Researcher: The target is 3-hydroxyacyl-CoA dehydrogenase from Aeromicrobium, possibly just one domain of it.

Target sequence: MLTATALHLRPQPLEQDQIALPIPPAPPVLPVVVERGDSGELRQRAARFAQAVAEVLHGHRPARQLGPWLAADVYDQLLLHLRGRRAAPSRHRVRVASVHVEMIHRRAAEIAVRLVHGGRSTALALRLDLDRDAPHGPIWRCTALTWA

Starting minibinder: MEELAREFIEEAKRLLRERGISAENEREFIEAAEEVIEEFEKSGNREALRFLITPIIVKLEERLGDEDVRELIEILRELRRRFLAREE

Backbone model:
Amino acid sequence: MLTATALHLRPQPLEQDQIALPIPPAPPVLPVVVERGDSGELRQRAARFAQAVAEVLHGHRPARQLGPWLAADVYDQLLLHLRGRRAAPSRHRVRVASVHVEMIHRRAAEIAVRLVHGGRSTALALRLDLDRDAPHGPIWRCTALTWA
Amino acid sequence: MEELAREFIEEAKRLLRERGISAENEREFIEAAEEVIEEFEKSGNREALRFLITPIIVKLEERLGDEDVRELIEILRELRRRFLAREE
């Protein structure tokens, strides 16, 4: 049974797919006007935020961790959705496969996200608005969120 | 919804042809758009043209290479501007 003991050298599929540590990092703050032709820093930050949202939708992250970056009505929408479904976390990881950013104007972005979950693609759409009057300096907040 | 959807498809065809998109890519675009609209009508969600655009991008990414998708996303963005004629 030496081949069975060699399994310690390979990751355990289901255990390796479990949601990571108890408190994921906060989503990024975008305090600055995004320049045309930028390197994609906004895209990278939007991808991390979208990943966090997708994890909440699939039961892999507590919704309260997103609260500071969601408009109040969006947060309430998300909580209502989560109450309406089964509580068990999905057994499949979700990942952001692509992110497309369109700047509507200097203080607003529309974000189109493709998610992959269980081998299937699904859609996540975000609206981000820059809140310049936030107590700790300007912050991008998600003011609309739609998924399918 | 039905009237709005028909207008969206007709404007899409016009814009795709105006921009010289190949017949093959036009077909893929229109099929993707029609599939999303059908799903939208079955679910009863009628409010978000923005919601239409993202699922269309998803279907195109499953079917076409990155260069073709990039080109069609620019078309989708232009179509949104023309169809909605509104920004905030």

Modeller: All structures and binding changes here are computed predictions, not observations.

Researcher: Do I57W, R77D and E88R together improve or worsen the starting binder?

Modeller: They worsen predicted binding. W57 in helix 3 covers target S98 to H100 and A112 to R114, where isoleucine made little contact. But D77 in helix 4 loses arginine's hydrogen bond to the target V101 backbone and puts negative charge beside target E102. It bonds to target H100, while binder E61 stops doing so. Position 88 stays clear of the target. Repulsion may outweigh the added packing.

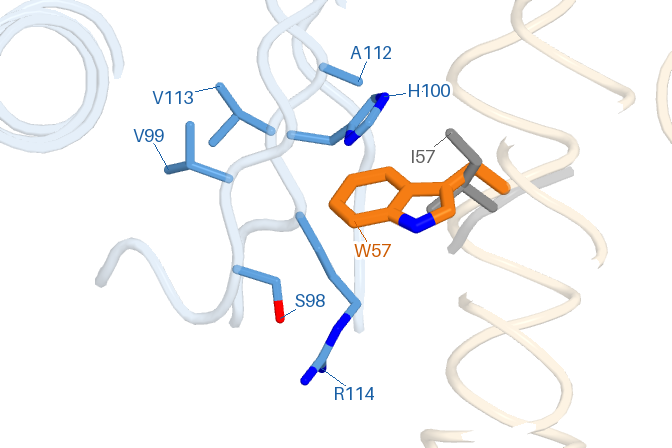
I57W near target S98, H100 and R114, with the old side chain gray, the new one orange and target residues blue. Each close-up shows one of several predicted models, with close polar atoms joined by dashes; a bond that most other predictions lack is treated as absent in the text.

Researcher: Evaluate the effect of I73T, R77K and R81S on affinity.

Modeller: Predicted affinity drops sharply, and the complex cannot be placed reliably. In the starting binder, I73 rests on target H100, R77 lies against target E102, and R81 forms a salt bridge with that glutamate. Disturbing them together probably loosens helix 4.

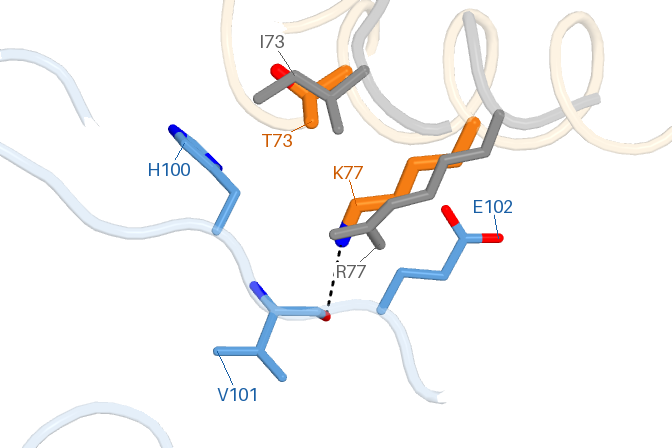
R77K and I73T with target H100, V101 and E102.

Researcher: Would F51L bind better or worse than the working design, still the starting sequence?

Modeller: Much worse, by prediction. The phenylalanine in helix 3 covers target T146, W147 and A148. The smaller leucine meets A125 and T146 instead, apparently leaving the end of that strand uncovered in this setting.

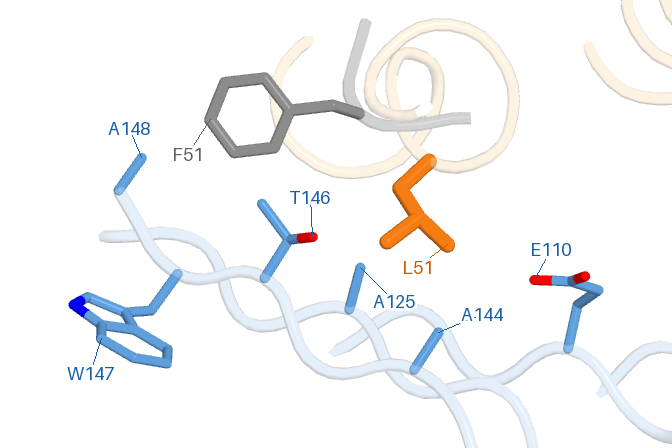
F51L with target A125, T146, W147 and A148.

Researcher: Is the F51T, R80G, E87Q mutant an improvement?

Modeller: No, a predicted step backward. Short, polar T51 loses the ring's packing, and G80 gives up a salt bridge to target E102. Either loss could matter; position 87 has no lasting contact before or after.

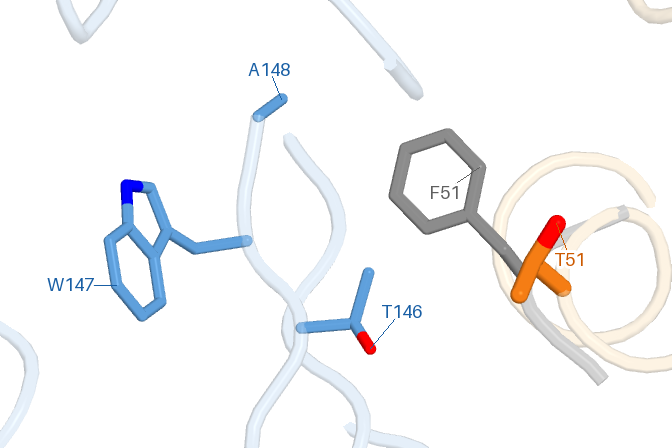
F51T with target T146, W147 and A148.

Researcher: Is the binder worse after I73V?

Modeller: Yes, it is expected to bind worse. Valine is a carbon shorter and only grazes target H100. Binder I57 now leans on that histidine, but seemingly cannot compensate.

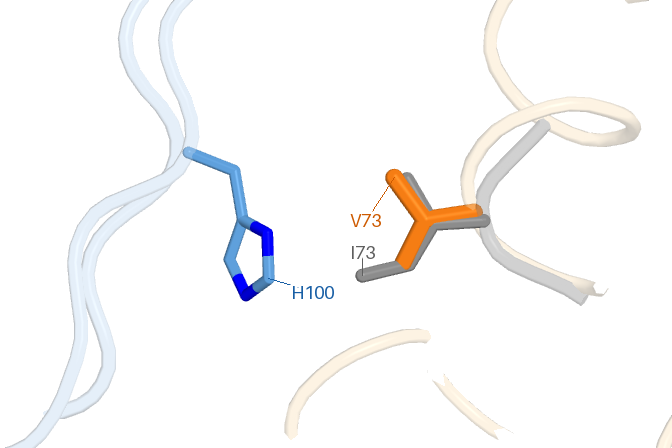
I73V beside target H100.

Researcher: Imagine changing only T54W. How would affinity compare?

Modeller: It is predicted to be far lower, with no dependable bound structure. T54 in helix 3 sits against target A112 and A123, where an indole ring probably has no room.

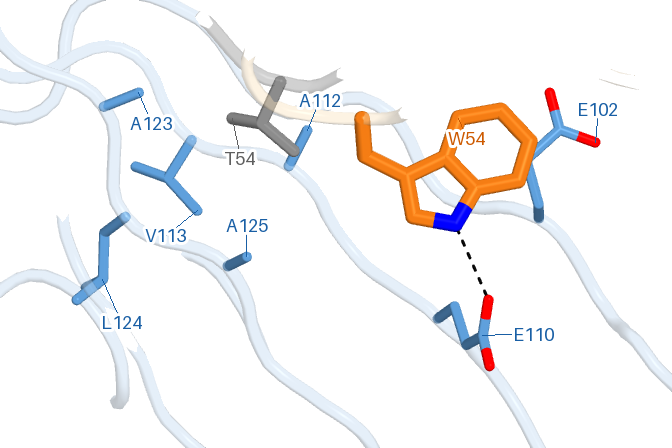
T54W with target A112, A123 and A125.

Researcher: Do F51L, P55S and R77F together help or hurt binding?

Modeller: They improve predicted binding, making this the working design. F77 trades a backbone hydrogen bond for packing across target H100, V101 and E102. S55 only brushes target A123, where proline rested, while L51 reaches A123 and T146 to A148. Binder R50, I57 and R81 also gain packing. Since F51L alone is harmful, its partners probably let the helix settle differently, though their contributions cannot be separated.

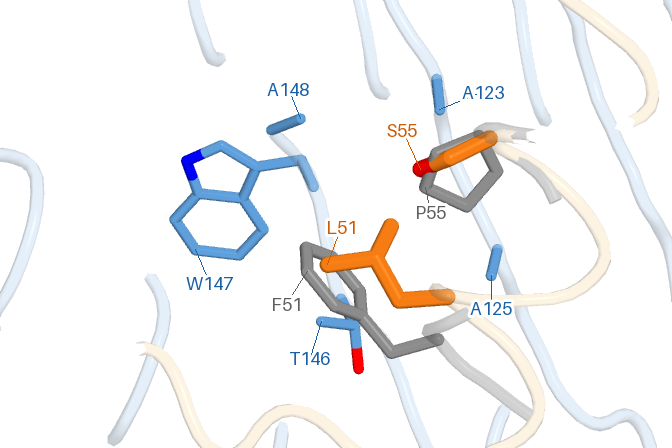
F51L and P55S with target A123, T146, W147 and A148.

Researcher: What do R50M, L51Y and T54K do to affinity?

Modeller: Computed affinity falls steeply, and no reliable pose emerges. Methionine cannot keep R50's salt bridge to target E110, tyrosine enlarges a well-packed leucine, and lysine brings length and charge to the alanine patch under position 54. Any could contribute.

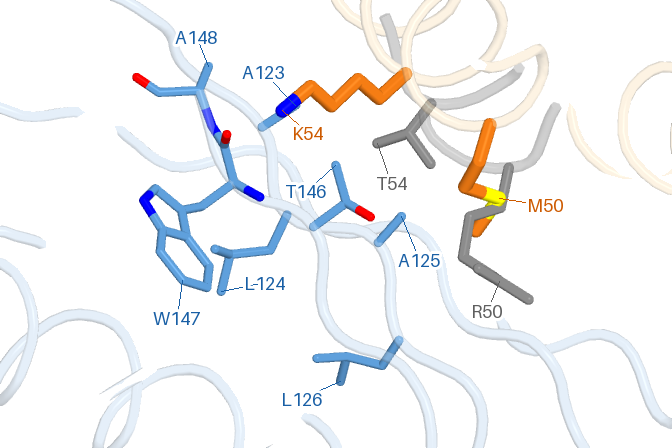
T54K and R50M with target A123, A125 and T146.

Researcher: Would L51M, E61M and E62Q bind better or worse?

Modeller: Far worse in the prediction, and in a different pose. M61 packs around target R114 and bonds to its backbone, but loses glutamate's salt bridge there and its hydrogen bonds to target S98 and H100. Q62 leaves target S121 for A148, and M51 shifts to target A125, R127 and A144. The lost polar bonds may be what holds helix 3 in register.

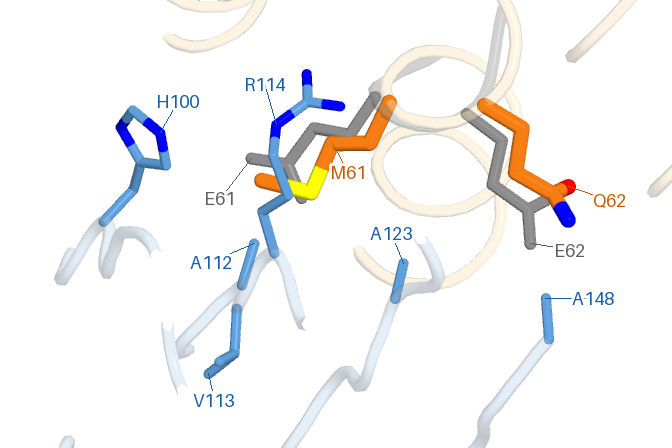
E61M and E62Q with target H100, R114 and A148, the old binder overlaid on the new pose.

Researcher: Does E61Q improve on the working design?

Modeller: No, it is a large predicted setback. Glutamine still hydrogen-bonds to target S98 and H100, and also to R114, but cannot form the salt bridge. Binder I57, F77 and R81 lose some packing, despite a new bridge from R80 to target E110. With the shape nearly unchanged, the negative charge looks essential.

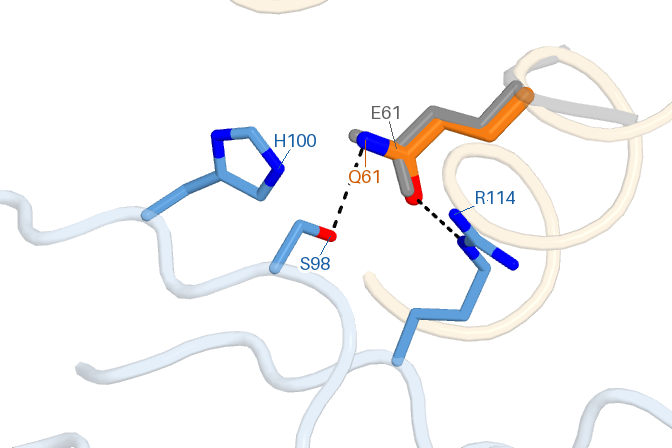
E61Q with target S98, H100 and R114.

Researcher: Is binding weaker after E61K, D66L and I73S?

Modeller: Yes, the prediction is much weaker, with no trustworthy placement. K61 would bring positive charge toward target R114, and S73 removes hydrophobic cover from target H100. D66 has no persistent contact to lose, so the other mutations are likelier causes.

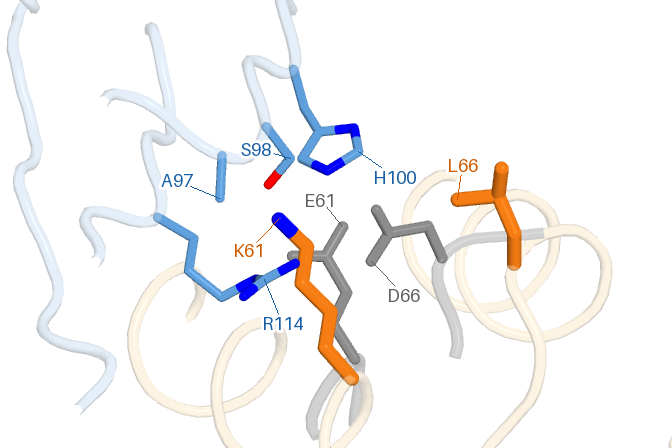
E61K and D66L with target S98, H100 and R114, the mutant overlaid on the earlier pose.

Researcher: Suppose the only change is R80Q. How does affinity compare?

Modeller: Predicted affinity is higher, and the mutation is kept. Position 80 in helix 4 exchanges its salt bridge with target E102 for a hydrogen bond to target E110. Binder F77 gains packing on target E110 and A112, and R50 moves from target A125 to A144, while I57 and R81 lose some packing. R81 still pairs with E102, which may make the other bridge dispensable.

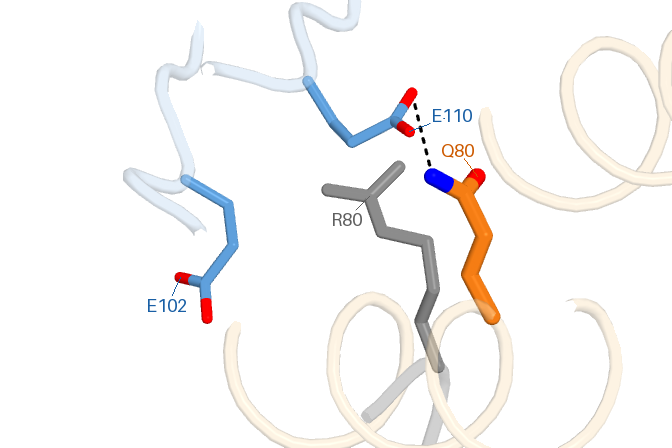
R80Q with target E102 and E110.

Researcher: Do E47D, L51Y and T54H improve or worsen binding?

Modeller: They greatly worsen predicted binding, leaving the pose uncertain. E47, in a loop, only skims target A144 and T146. Crowding from the rings at 51 and 54 is more plausible, as every enlargement of 54 so far accompanies a lost pose.

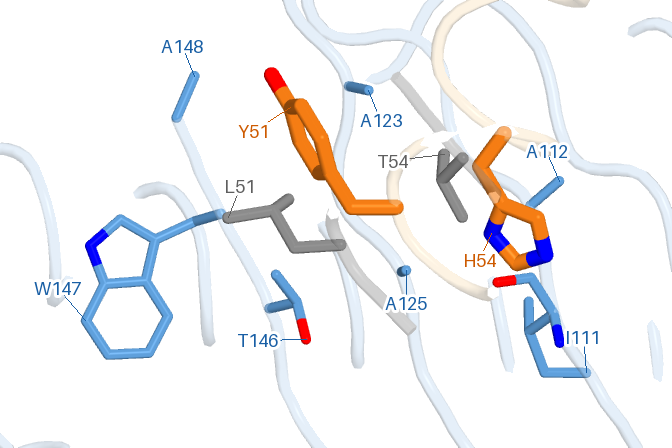
T54H and L51Y with target A112, A123, T146 and W147.

Researcher: Evaluate E61V, F77Y and R81K.

Modeller: Expected affinity decreases sharply. V61 loses the polar bonds to target S98, H100 and R114, and K81 fails to keep the bridge to target E102. Y77 bonds to the target A112 backbone but leaves H100. Given E61Q, the missing glutamate could be enough, so tyrosine's own effect is unclear.

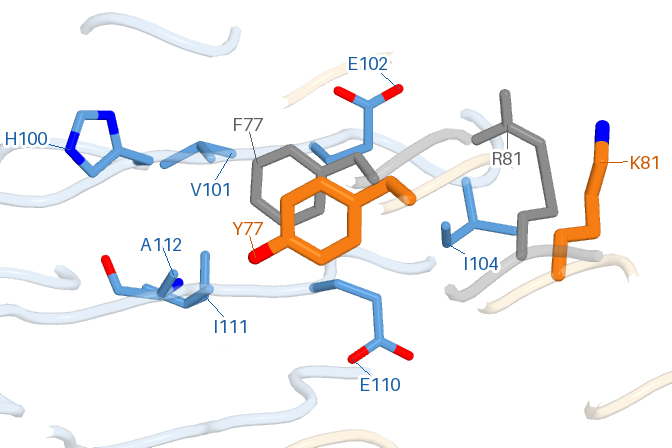
F77Y and R81K with target H100, E102, E110 and A112.

Researcher: Would the E31R, A48P, T54A mutant bind better or worse?

Modeller: Better, by prediction, so all are carried forward. P48, in the loop before helix 3, packs against target T146 where alanine had no lasting contact. A54 keeps target A112 but releases A123, and position 31 in helix 2 stays off the interface. Binder R50 regains target A125, although it and F77 lose packing elsewhere. A stiffer loop and a small residue at 54 may seat the helix better.

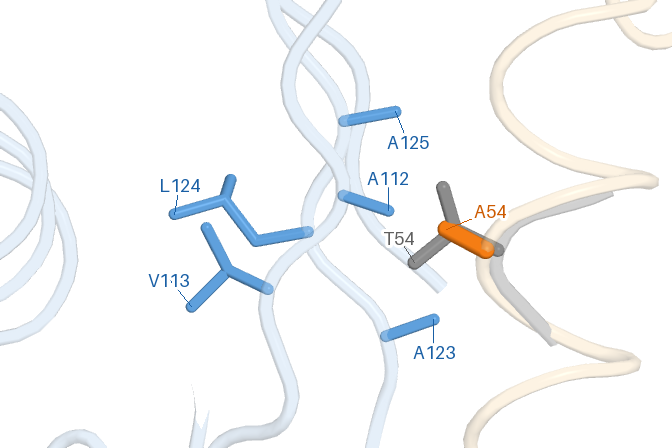
T54A with target A112, A123 and A125.

Researcher: Is P48F an improvement?

Modeller: No, it is modelled as a step backward. Phenylalanine loses proline's contact with target T146, and binder R50 leaves target A125. Gains by binder F77 and Q80 around target E110 do not make up for it. Proline's compact, rigid ring seems to matter more than hydrophobic bulk.

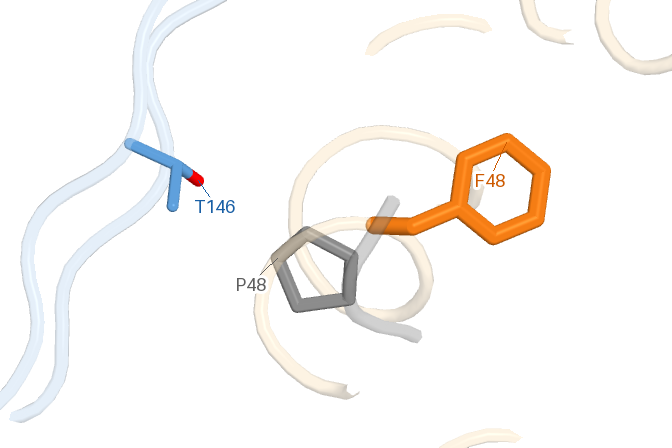
P48F beside target T146.

Researcher: Is the binder worse with L51T, E61L and R81L?

Modeller: Yes, predicted binding is far worse. T51 retains only a glancing contact with target T146. Neither new leucine holds on to the target, so the salt bridges to its R114 and E102 disappear. Both helices lose likely anchors.

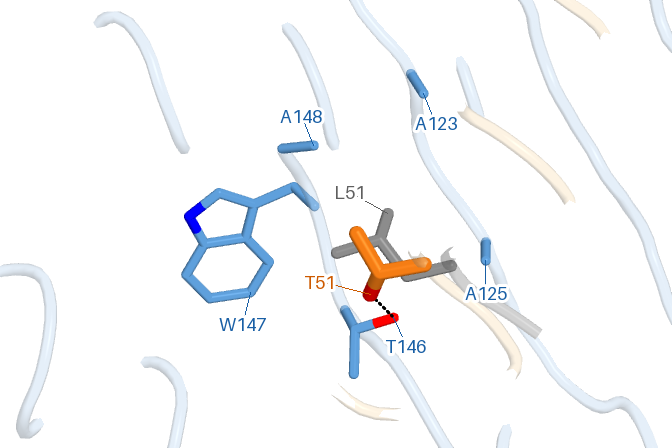
L51T with target A123, T146, W147 and A148.

Researcher: Imagine L51P, S55V and I57T together. How would affinity compare?

Modeller: Computed affinity is much lower. V55 packs on target A123 and T57 still meets target H100, but P51 keeps only target T146. Binder P48 and R50 also lose packing, which suggests that proline distorts this end of helix 3.

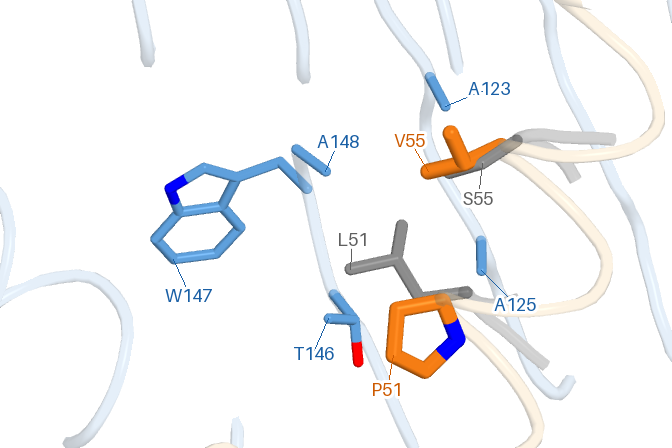
L51P and S55V with target A123, T146, W147 and A148.

Researcher: Which design is best overall?

Modeller: The one carrying E31R, A48P, F51L, T54A, P55S, R77F and R80Q. It is predicted to bind far better than the start, with a confidently modelled interface.

Final sequence: MEELAREFIEEAKRLLRERGISAENEREFIRAAEEVIEEFEKSGNREPLRLLIASIIVKLEERLGDEDVRELIEILFELQRRFLAREE

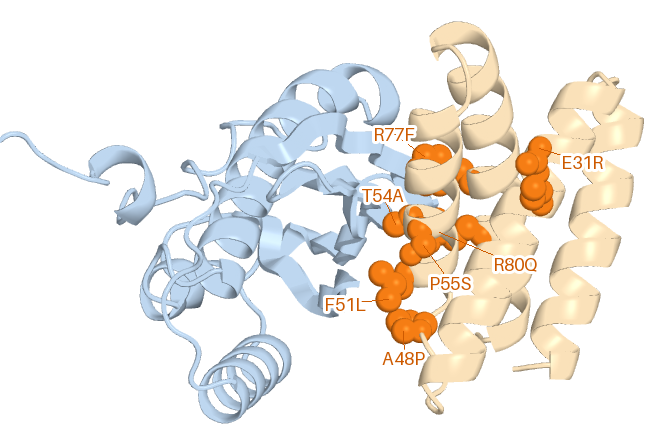
The final complex, with the target pale blue, the binder pale orange and side chains that differ from the start as orange spheres.

Researcher: What does this target want from a binder?

Modeller: The predictions favor helices lying across its strands, with hydrophobic packing flanked by matched charges. On helix 3, keep glutamate at 61 for target S98, H100 and R114, and a small residue at 54 over target A112. Position 51 needs hydrophobic cover for target T146 to A148; leucine succeeds only in designs that also carry S55 and F77. Proline suits loop position 48. Binder R50 pairs with target E110, V58 packs on target R114, S121 and A123, and E62 bonds to target S121, though none is tested alone.

On helix 4, the predictions favor I73 and F77 against target H100, Q80 by target E110, and R81 paired with target E102. Avoid bulk at 54, any loss of negative charge at 61, short side chains at 51 or 73, and probably an acid at 77, beside target E102.